The binder covers a mostly β-strand face of the copper chaperone PCu(A)C, along with the neighbouring loops. On this surface a phenylalanine and a leucine lie among polar and charged side chains, many of them arginines.

Target sequence: MVHAFVAPTEKVGSDIPLHLTVMNRAAEADALVRFRCPFANFSERVTVDKGGEGPPSKRPVQTIAVKAAGETALTPEGMHVMLLQTRQPLVAGERFSCSASFRKAGAMEVPVEVRAAN

The starting design is a helical minibinder of 93 residues: SLKQIERSSKRPGKTLKKAAKKKGYSVKKVEKKVLKIIKKKGLDPKKGKKAFKEARKLAKREGKDYYEAMFMIFAKDPKLADVLQDAADDVMQ

Computed backbone of the complex, before any changes:
Amino acid sequence: MVHAFVAPTEKVGSDIPLHLTVMNRAAEADALVRFRCPFANFSERVTVDKGGEGPPSKRPVQTIAVKAAGETALTPEGMHVMLLQTRQPLVAGERFSCSASFRKAGAMEVPVEVRAAN
Amino acid sequence: SLKQIERSSKRPGKTLKKAAKKKGYSVKKVEKKVLKIIKKKGLDPKKGKKAFKEARKLAKREGKDYYEAMFMIFAKDPKLADVLQDAADDVMQ
């Protein structure tokens, strides 16, 4: 089961973080390998790199680990999905059908809600 | 804005360049992968070839990396953006 949302965004062409929580009921760990939403041109799996000099930066990763038998929170403080170059404004209350692909679980639909964090 | 699209294209461009280099893929190999996906999706390969030409012109004119320019050009057409995303993900895997 997957819970997902993005914040409302007025400007077209924005890069926005996806807030995603993944429940993996399987005994084995999995990995998120792709994510797509119809409202953004591209997506990227990233981590936040705080260990270097200067401000924190996002670094691309090949996959995002999903732990066995539990919840994995994929939010902007750690590994998460960035949705790049939004094609339309995102208004609170809107819902979109996005897709995720997991190495073991395969492809699935992910409902993404537009709402504020909290 | 154009500056935001340029910024948003730089990181995925660097990612694709790095992944292609790791696999020993030339630019031509990456372009062939893009064209294969275009055909698989039932799209016209001429659109991809035109987009490659536009990306080369943009890269030369602006002093940008070719892969960054590809993301900027392919973003103009949602169907081509999907193709480039699939190609980049495949190269990364």
């Amino acid at each position: 089961m997957v819970h997902a949302f993005v914040a409302p965004t007025e400007k077209v062409g924005s890069d926005i973080p996806l807030h995603l929580t993944v429940m993996n009921r399987a005994a084995e760990a999995d990995a998120l390998v792709r994510f797509r939403c119809p409202f953004a041109n591209f997506s990227e799996r990233v981590t936040v790199d705080k260990g270097g000099e200067g401000p924190p930066s996002k670094r691309p990763v090949q996959t995002i680990a999903v732990k066995a038998a539990g919840e994995t929170a994929l939010t902007p403080e750690g590994m998460h999905v960035m949705l790049l170059q939004t094609r339309q404004p995102l208004v609170a209350g809107e819902r979109f059908s996005c897709s995720a692909s997991f190495r073991k679980a395969g492809a699935m639909e992910v409902p993404v809600e537009v709402r504020a964090a909290n | 804005s154009l500056k935001q699209i340029e910024r948003s294209s730089k990181r995925p461009g660097k990612t694709l360049k790095k992944a292609a280099k790791k696999k020993g893929y030339s630019v031509k190999k990456v372009e062939k992968k893009v064209l294969k996906i275009i055909k698989k999706k039932g799209l016209d390969p001429k659109k991809g070839k035109k987009a490659f030409k536009e990306a080369r012109k943009l890269a030369k004119r602006e002093g940008k990396d070719y892969y960054e320019a590809m993301f900027m050009i392919f973003a103009k057409d949602p169907k081509l953006a999907d193709v480039l995303q699939d190609a980049a993900d495949d190269v990364m895997q």

Binder helix 1 runs past target D15, E44, P60, L84 and Q85. Helix 4 reaches target F42, and helix 5 crosses that same ring and target R34, R36, R45 and R87. Nothing here is measured in a lab: every structure and outcome is computed. Each variant is built on and compared with the reference, meaning the best design so far, and edits always refer to binder positions.

## Variant 1: R11Q

I read R11Q as a non-event for predicted binding. In helix 1, the arginine forms a salt bridge with target E44, whereas glutamine only grazes target E44 and P60. The backbone of binder A75 gains a hydrogen bond to target R87. The bridge seems dispensable or compensated for, and the starting design remains the reference.

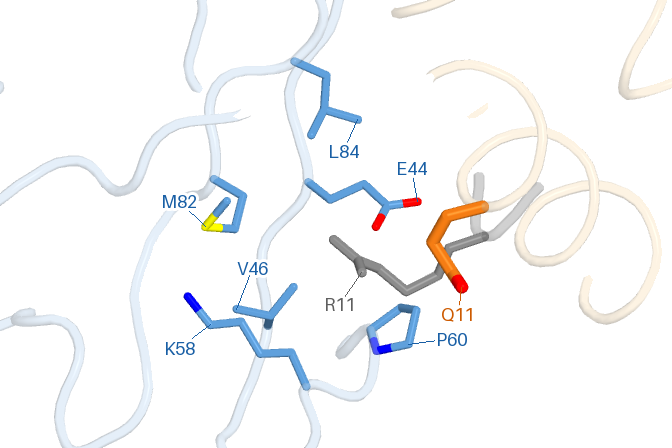
R11Q near target E44 and P60, with the old side chain gray, the new one orange and target residues blue. These views use one predicted model apiece and draw its polar contacts as dashes; only those that persist from model to model count as bonds in the text.

## Variant 2: P78Q

For P78Q, predicted binding moves in neither direction. Glutamine rests against target R87 just as this helix 5 proline does, so the contact apparently needs no proline ring. Binder T15 loses its hydrogen bond to target E44 at no evident cost. The edit is not kept.

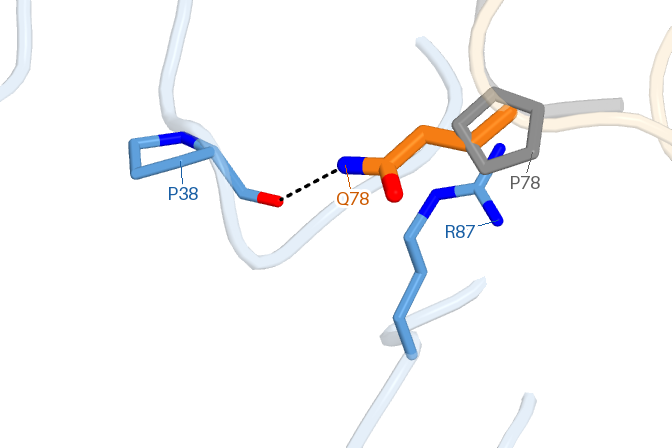
P78Q beside target P38 and R87.

## Variant 3: F71I and Q85E

The binder is changed by F71I and Q85E, and what follows is a large impairment of predicted binding. In the reference, both residues lie against target F42, and binder Q85 also touches target R36 and hydrogen-bonds to the backbone of target S43. The variant cannot be placed reliably, so its contacts are unknown. Losing either the aromatic ring or the amide's hydrogen-bond donor could be responsible. Both edits are dropped.

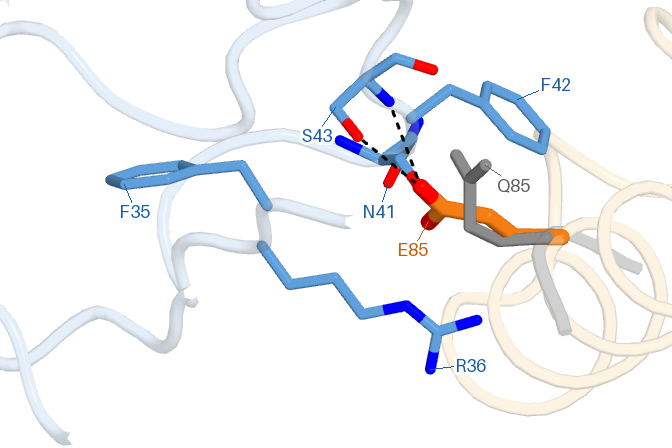
Q85E with target R36, F42 and S43.

## Variant 4: E68Q

E68Q is predicted to make the binder bind far better. Neither side chain at this helix 4 position keeps a steady hold on the target, and the only contact change is the loss of the hydrogen bond from binder T15 to target E44. The contacts do not explain the gain. This variant becomes the reference.

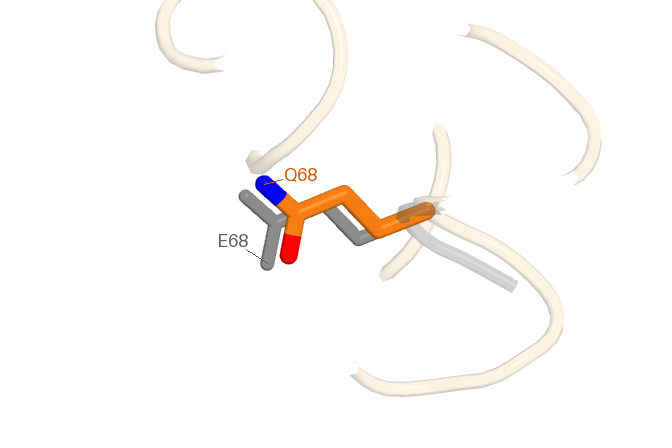
E68Q, with no target residue near enough to be drawn.

## Variant 5: R11M and D89I

Under R11M and D89I, modelled affinity goes down sharply. Methionine still touches target E44 and P60, and isoleucine in helix 5 still touches target R34, but the salt bridges to target E44, R34 and R45 disappear. Binder D90 also loses its bridge to target R34. Since R11Q is tolerated, removing the acid at 89 is the likelier cause, though it is not isolated. The reference stands.

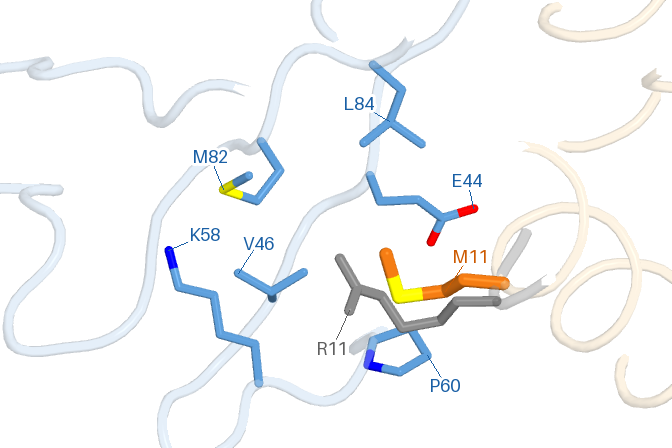
R11M next to target E44 and P60.

## Variant 6: S1N

If S1N is introduced, the computed verdict for binding is no real change. Neither serine nor asparagine engages the target consistently from the binder's N-terminal loop, which may be why the swap matters so little. Serine stays.

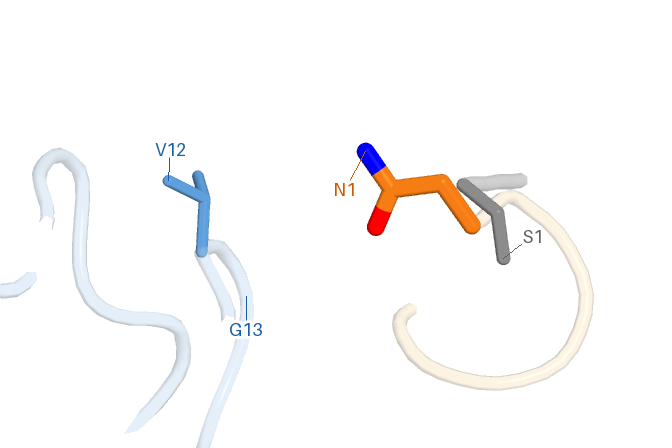
S1N near target V12 and G13.

## Variant 7: L84I and Q85K

As I see it, L84I with Q85K is a large loss for predicted binding. Isoleucine preserves the helix 5 leucine's contact with target F42. Lysine still hydrogen-bonds to target S43, but gives up the glutamine's packing against target R36 and F42 and brings a positive charge near target R45. Repulsion and poorer fit are plausible causes, although a β-branched isoleucine may also strain the helix. Neither edit is retained.

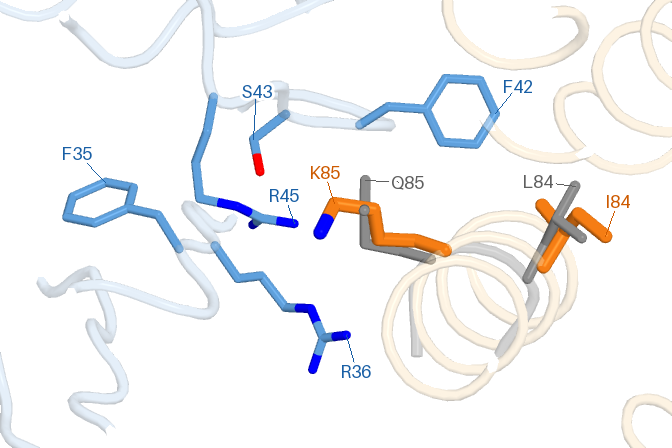
Q85K and L84I among target R36, F42, S43 and R45.

## Variant 8: I5K and D82G

With I5K and D82G, the direction of predicted binding is steeply downward. Position 5 in helix 1 only brushes target Q85, before and after. Glycine at 82 removes salt bridges to target R36 and R87, and binder L84 comes away from target F42. Glycine may loosen helix 5, but its effect cannot be separated from that of the added lysine. The pair is discarded.

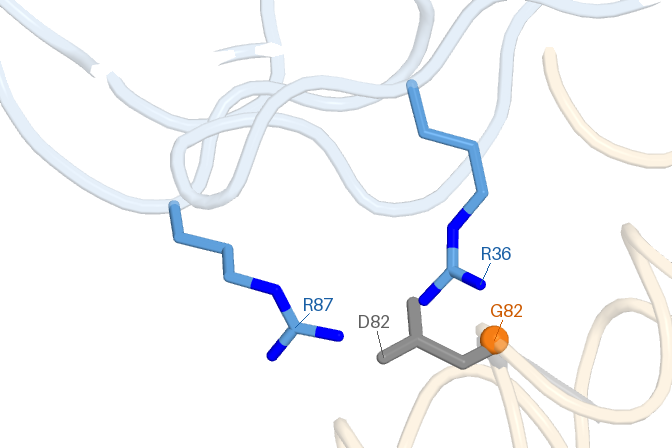
D82G with target R36 and R87.

## Variant 9: Q4M, L84Y and D86E

The edits Q4M, L84Y and D86E are followed by a severe drop in computed binding. Methionine in helix 1 settles against target K11, and tyrosine keeps the contact with target F42. Glutamate loses the aspartate's bridge to target R36. Binder S8 and S9 also lose contacts with target Q85, hinting that the bulkier residues shift helix 1, though no single edit can be blamed. The reference is unchanged.

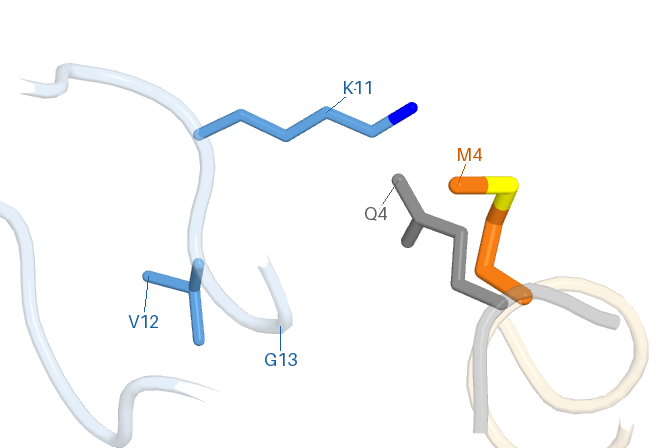
Q4M alongside target K11, V12 and G13.

## Variant 10: D82L, D89H and Q93N

Together, D82L, D89H and Q93N are expected to make the binder bind far worse. The aspartates' bridges to target R34, R36, R45 and R87 vanish, and the binder's last residue leaves target V33. The binder sits differently, with the leucine against target R36, C37 and P38. The acids may jointly help align helix 5 over the arginines. None of these edits is carried forward.

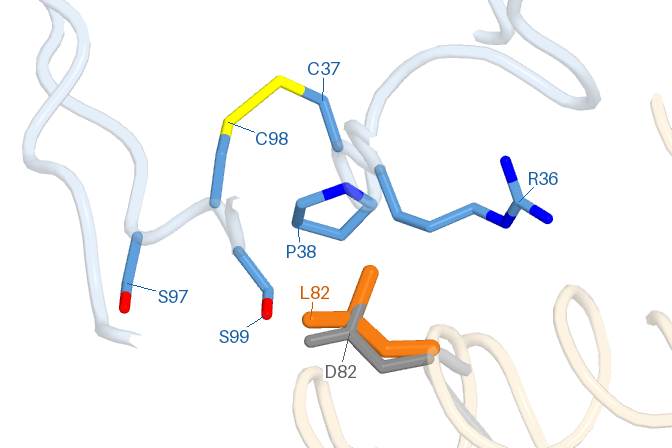
D82L near target R36, C37 and P38, with the old binder laid onto the new pose.

## Variant 11: Q4S and F71V

Under Q4S and F71V, predicted affinity falls a long way. Serine, like glutamine, only skims target K11, V12 and G13. Valine still reaches target F42, but probably covers the ring less well than phenylalanine. Binder R7 also ends up near the like-charged target K11, so the cause remains open. The reference holds.

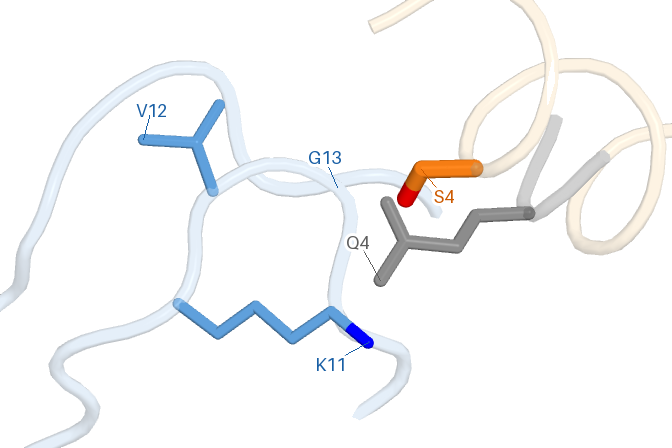
Q4S near target K11, V12 and G13.

## Variant 12: R11D, P78A and A81E

If R11D, P78A and A81E are introduced, the verdict is a large impairment of predicted binding. In the reference, binder R11 pairs with target E44, binder P78 meets target R87, and binder A81 tucks against target N41 and F42. No dependable arrangement emerges for the variant. Aspartate might repel target E44, and glutamate might not fit the alanine's space, but both ideas are conjecture. The edits are set aside.

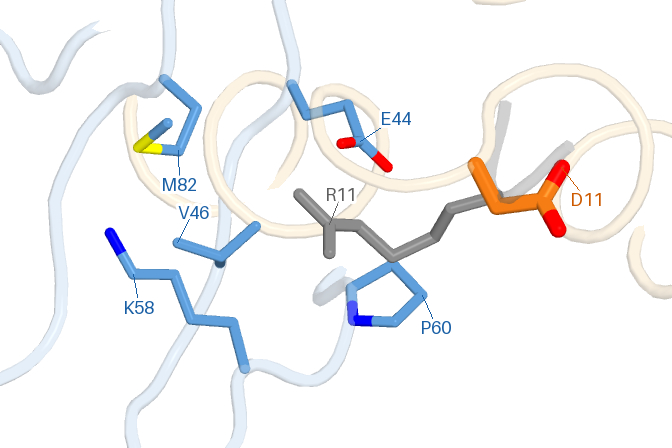
R11D near target E44 and P60, with the variant laid onto the earlier design's pose.

## Variant 13: P12L and A75G

I read P12L with A75G as a gain for modelled binding. In helix 1, proline touches target E44 and L84, while leucine spans target F42 and L84, a hydrophobic match. In helix 4, glycine trades the alanine's contact with target F42 for backbone hydrogen bonds to target N41 and R87. Removing a proline may also steady helix 1. Either edit could carry the gain, and both enter the reference.

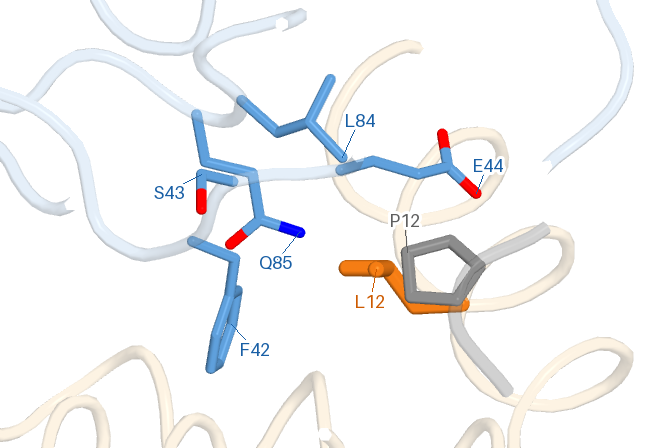
P12L among target F42, E44 and L84.

## Variant 14: D86T, A88Y and V91A

For D86T, A88Y and V91A, all in helix 5, predicted binding moves upward. Threonine exchanges a salt bridge with target R34 for a hydrogen bond to target R36. Where alanine has no lasting contact, tyrosine lies against target E44 and hydrogen-bonds to it. Position 91 stays off the interface. The tyrosine's reach is an attractive explanation, but it is not tested alone. All three edits join the reference.

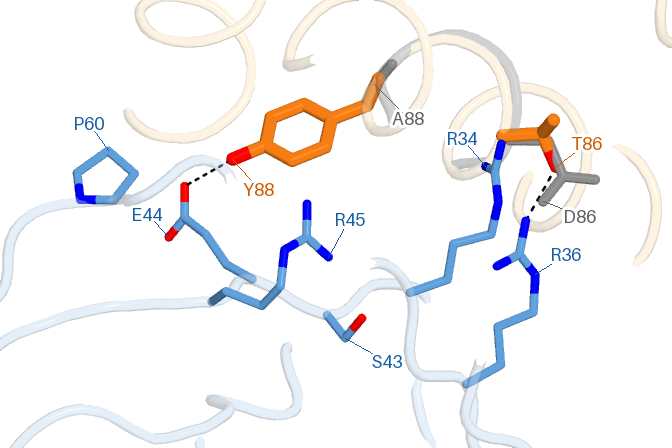
A88Y and D86T with target R34, R36 and E44.

## Variant 15: F71Y and D82R

Changing the binder by F71Y and D82R has no net effect on predicted binding. Tyrosine maintains the aromatic contact with target F42. Arginine forfeits the bridge to target R36 and lies against that residue despite their like charges. An acid at 82 therefore seems inessential in this reference, although the two edits could offset each other. Neither is adopted.

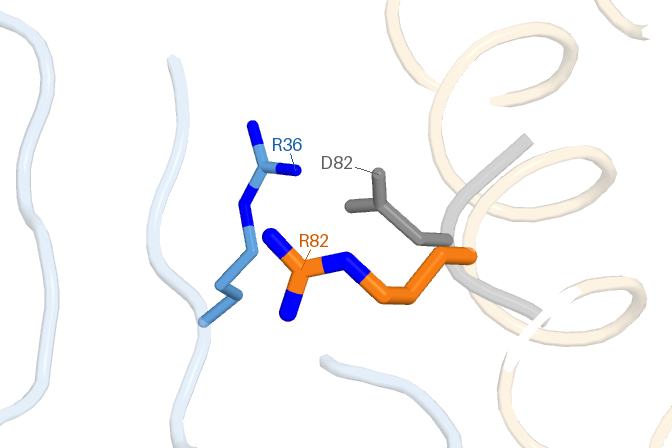
D82R beside target R36.

## Variant 16: Q4N

With Q4N, the binder is predicted to bind much as before. Glutamine makes only glancing contact with target G13, S14 and D15, while asparagine hydrogen-bonds to target D15 and the backbone of target G13. Such bonds at the rim may do little more than replace bonds to water. The reference keeps glutamine.

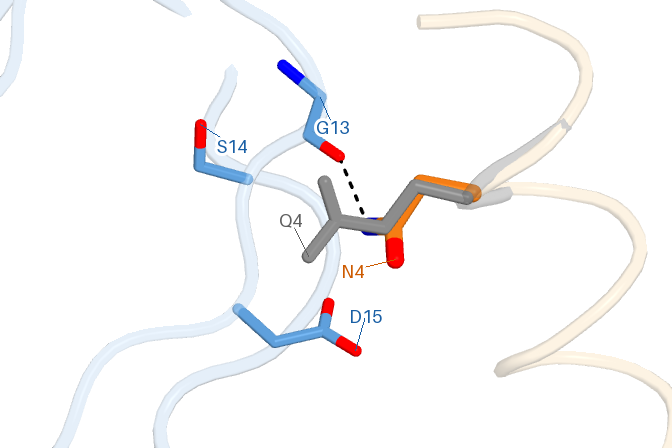
Q4N next to target G13, S14 and D15.

## Variant 17: L12E and D90K

Under L12E and D90K, computed affinity goes down. Glutamate retains the leucine's contacts with target F42 and L84 and adds a hydrogen bond to target Q85, but places a charge on a hydrophobic patch. Lysine loses the aspartate's bridge to target R34 and finds no steady partner. Either mismatch could explain the loss, and neither edit is kept.

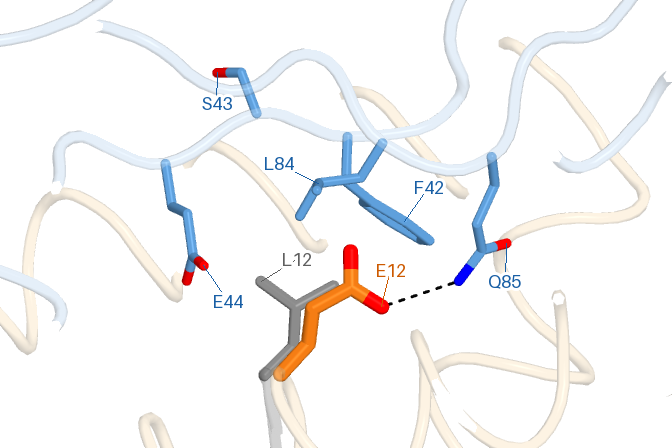
L12E against target F42, L84 and Q85.

## The resulting design

The best design overall is variant 14, which carries P12L, E68Q, A75G, D86T, A88Y and V91A: SLKQIERSSKRLGKTLKKAAKKKGYSVKKVEKKVLKIIKKKGLDPKKGKKAFKEARKLAKREGKDYYQAMFMIFGKDPKLADVLQTAYDDAMQ

It is predicted to bind far better than the start, and its interface is modelled with confidence.

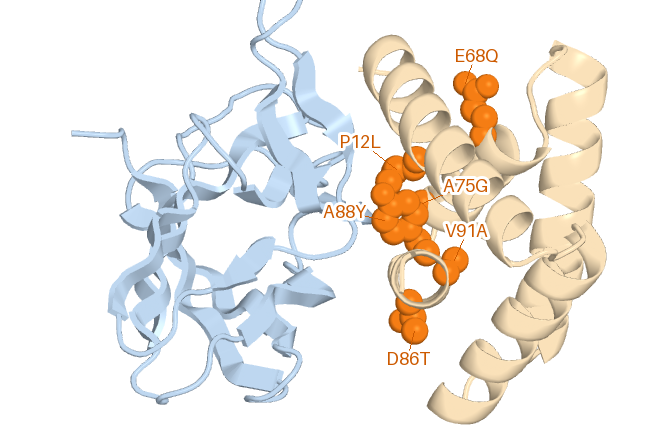
The whole final complex, with the target pale blue, the binder pale orange and side chains that differ from the start as orange spheres.

## What this target wants

The predictions favor a snug, mostly hydrophobic cover over target F42. On the binder, that means leucines at 12 and 84, an aromatic ring at 71, a small alanine at 81, and a neutral glutamine at 85 that also bonds to the backbone of target S43. Around this centre, they favor acids at binder 89 and 90 facing the arginine patch of target R34, R36 and R45. The best design also has binder G75 bonding to target N41, binder T86 to target R36 and binder Y88 to target E44. Glutamine at binder 68 is the only gain traced to a single edit, though it has no steady target contact.

Binder positions 1, 4, 11 and 78 each tolerate an amide side chain, and 82 accepts arginine alongside F71Y. The predictions disfavor designs with a charge at binder 12, 81 or 85, a β-branched aliphatic residue at 71, glycine or leucine at 82, or no acid at 89 or 90. Each of these warnings rests on combined edits, so the individual causes remain inferred.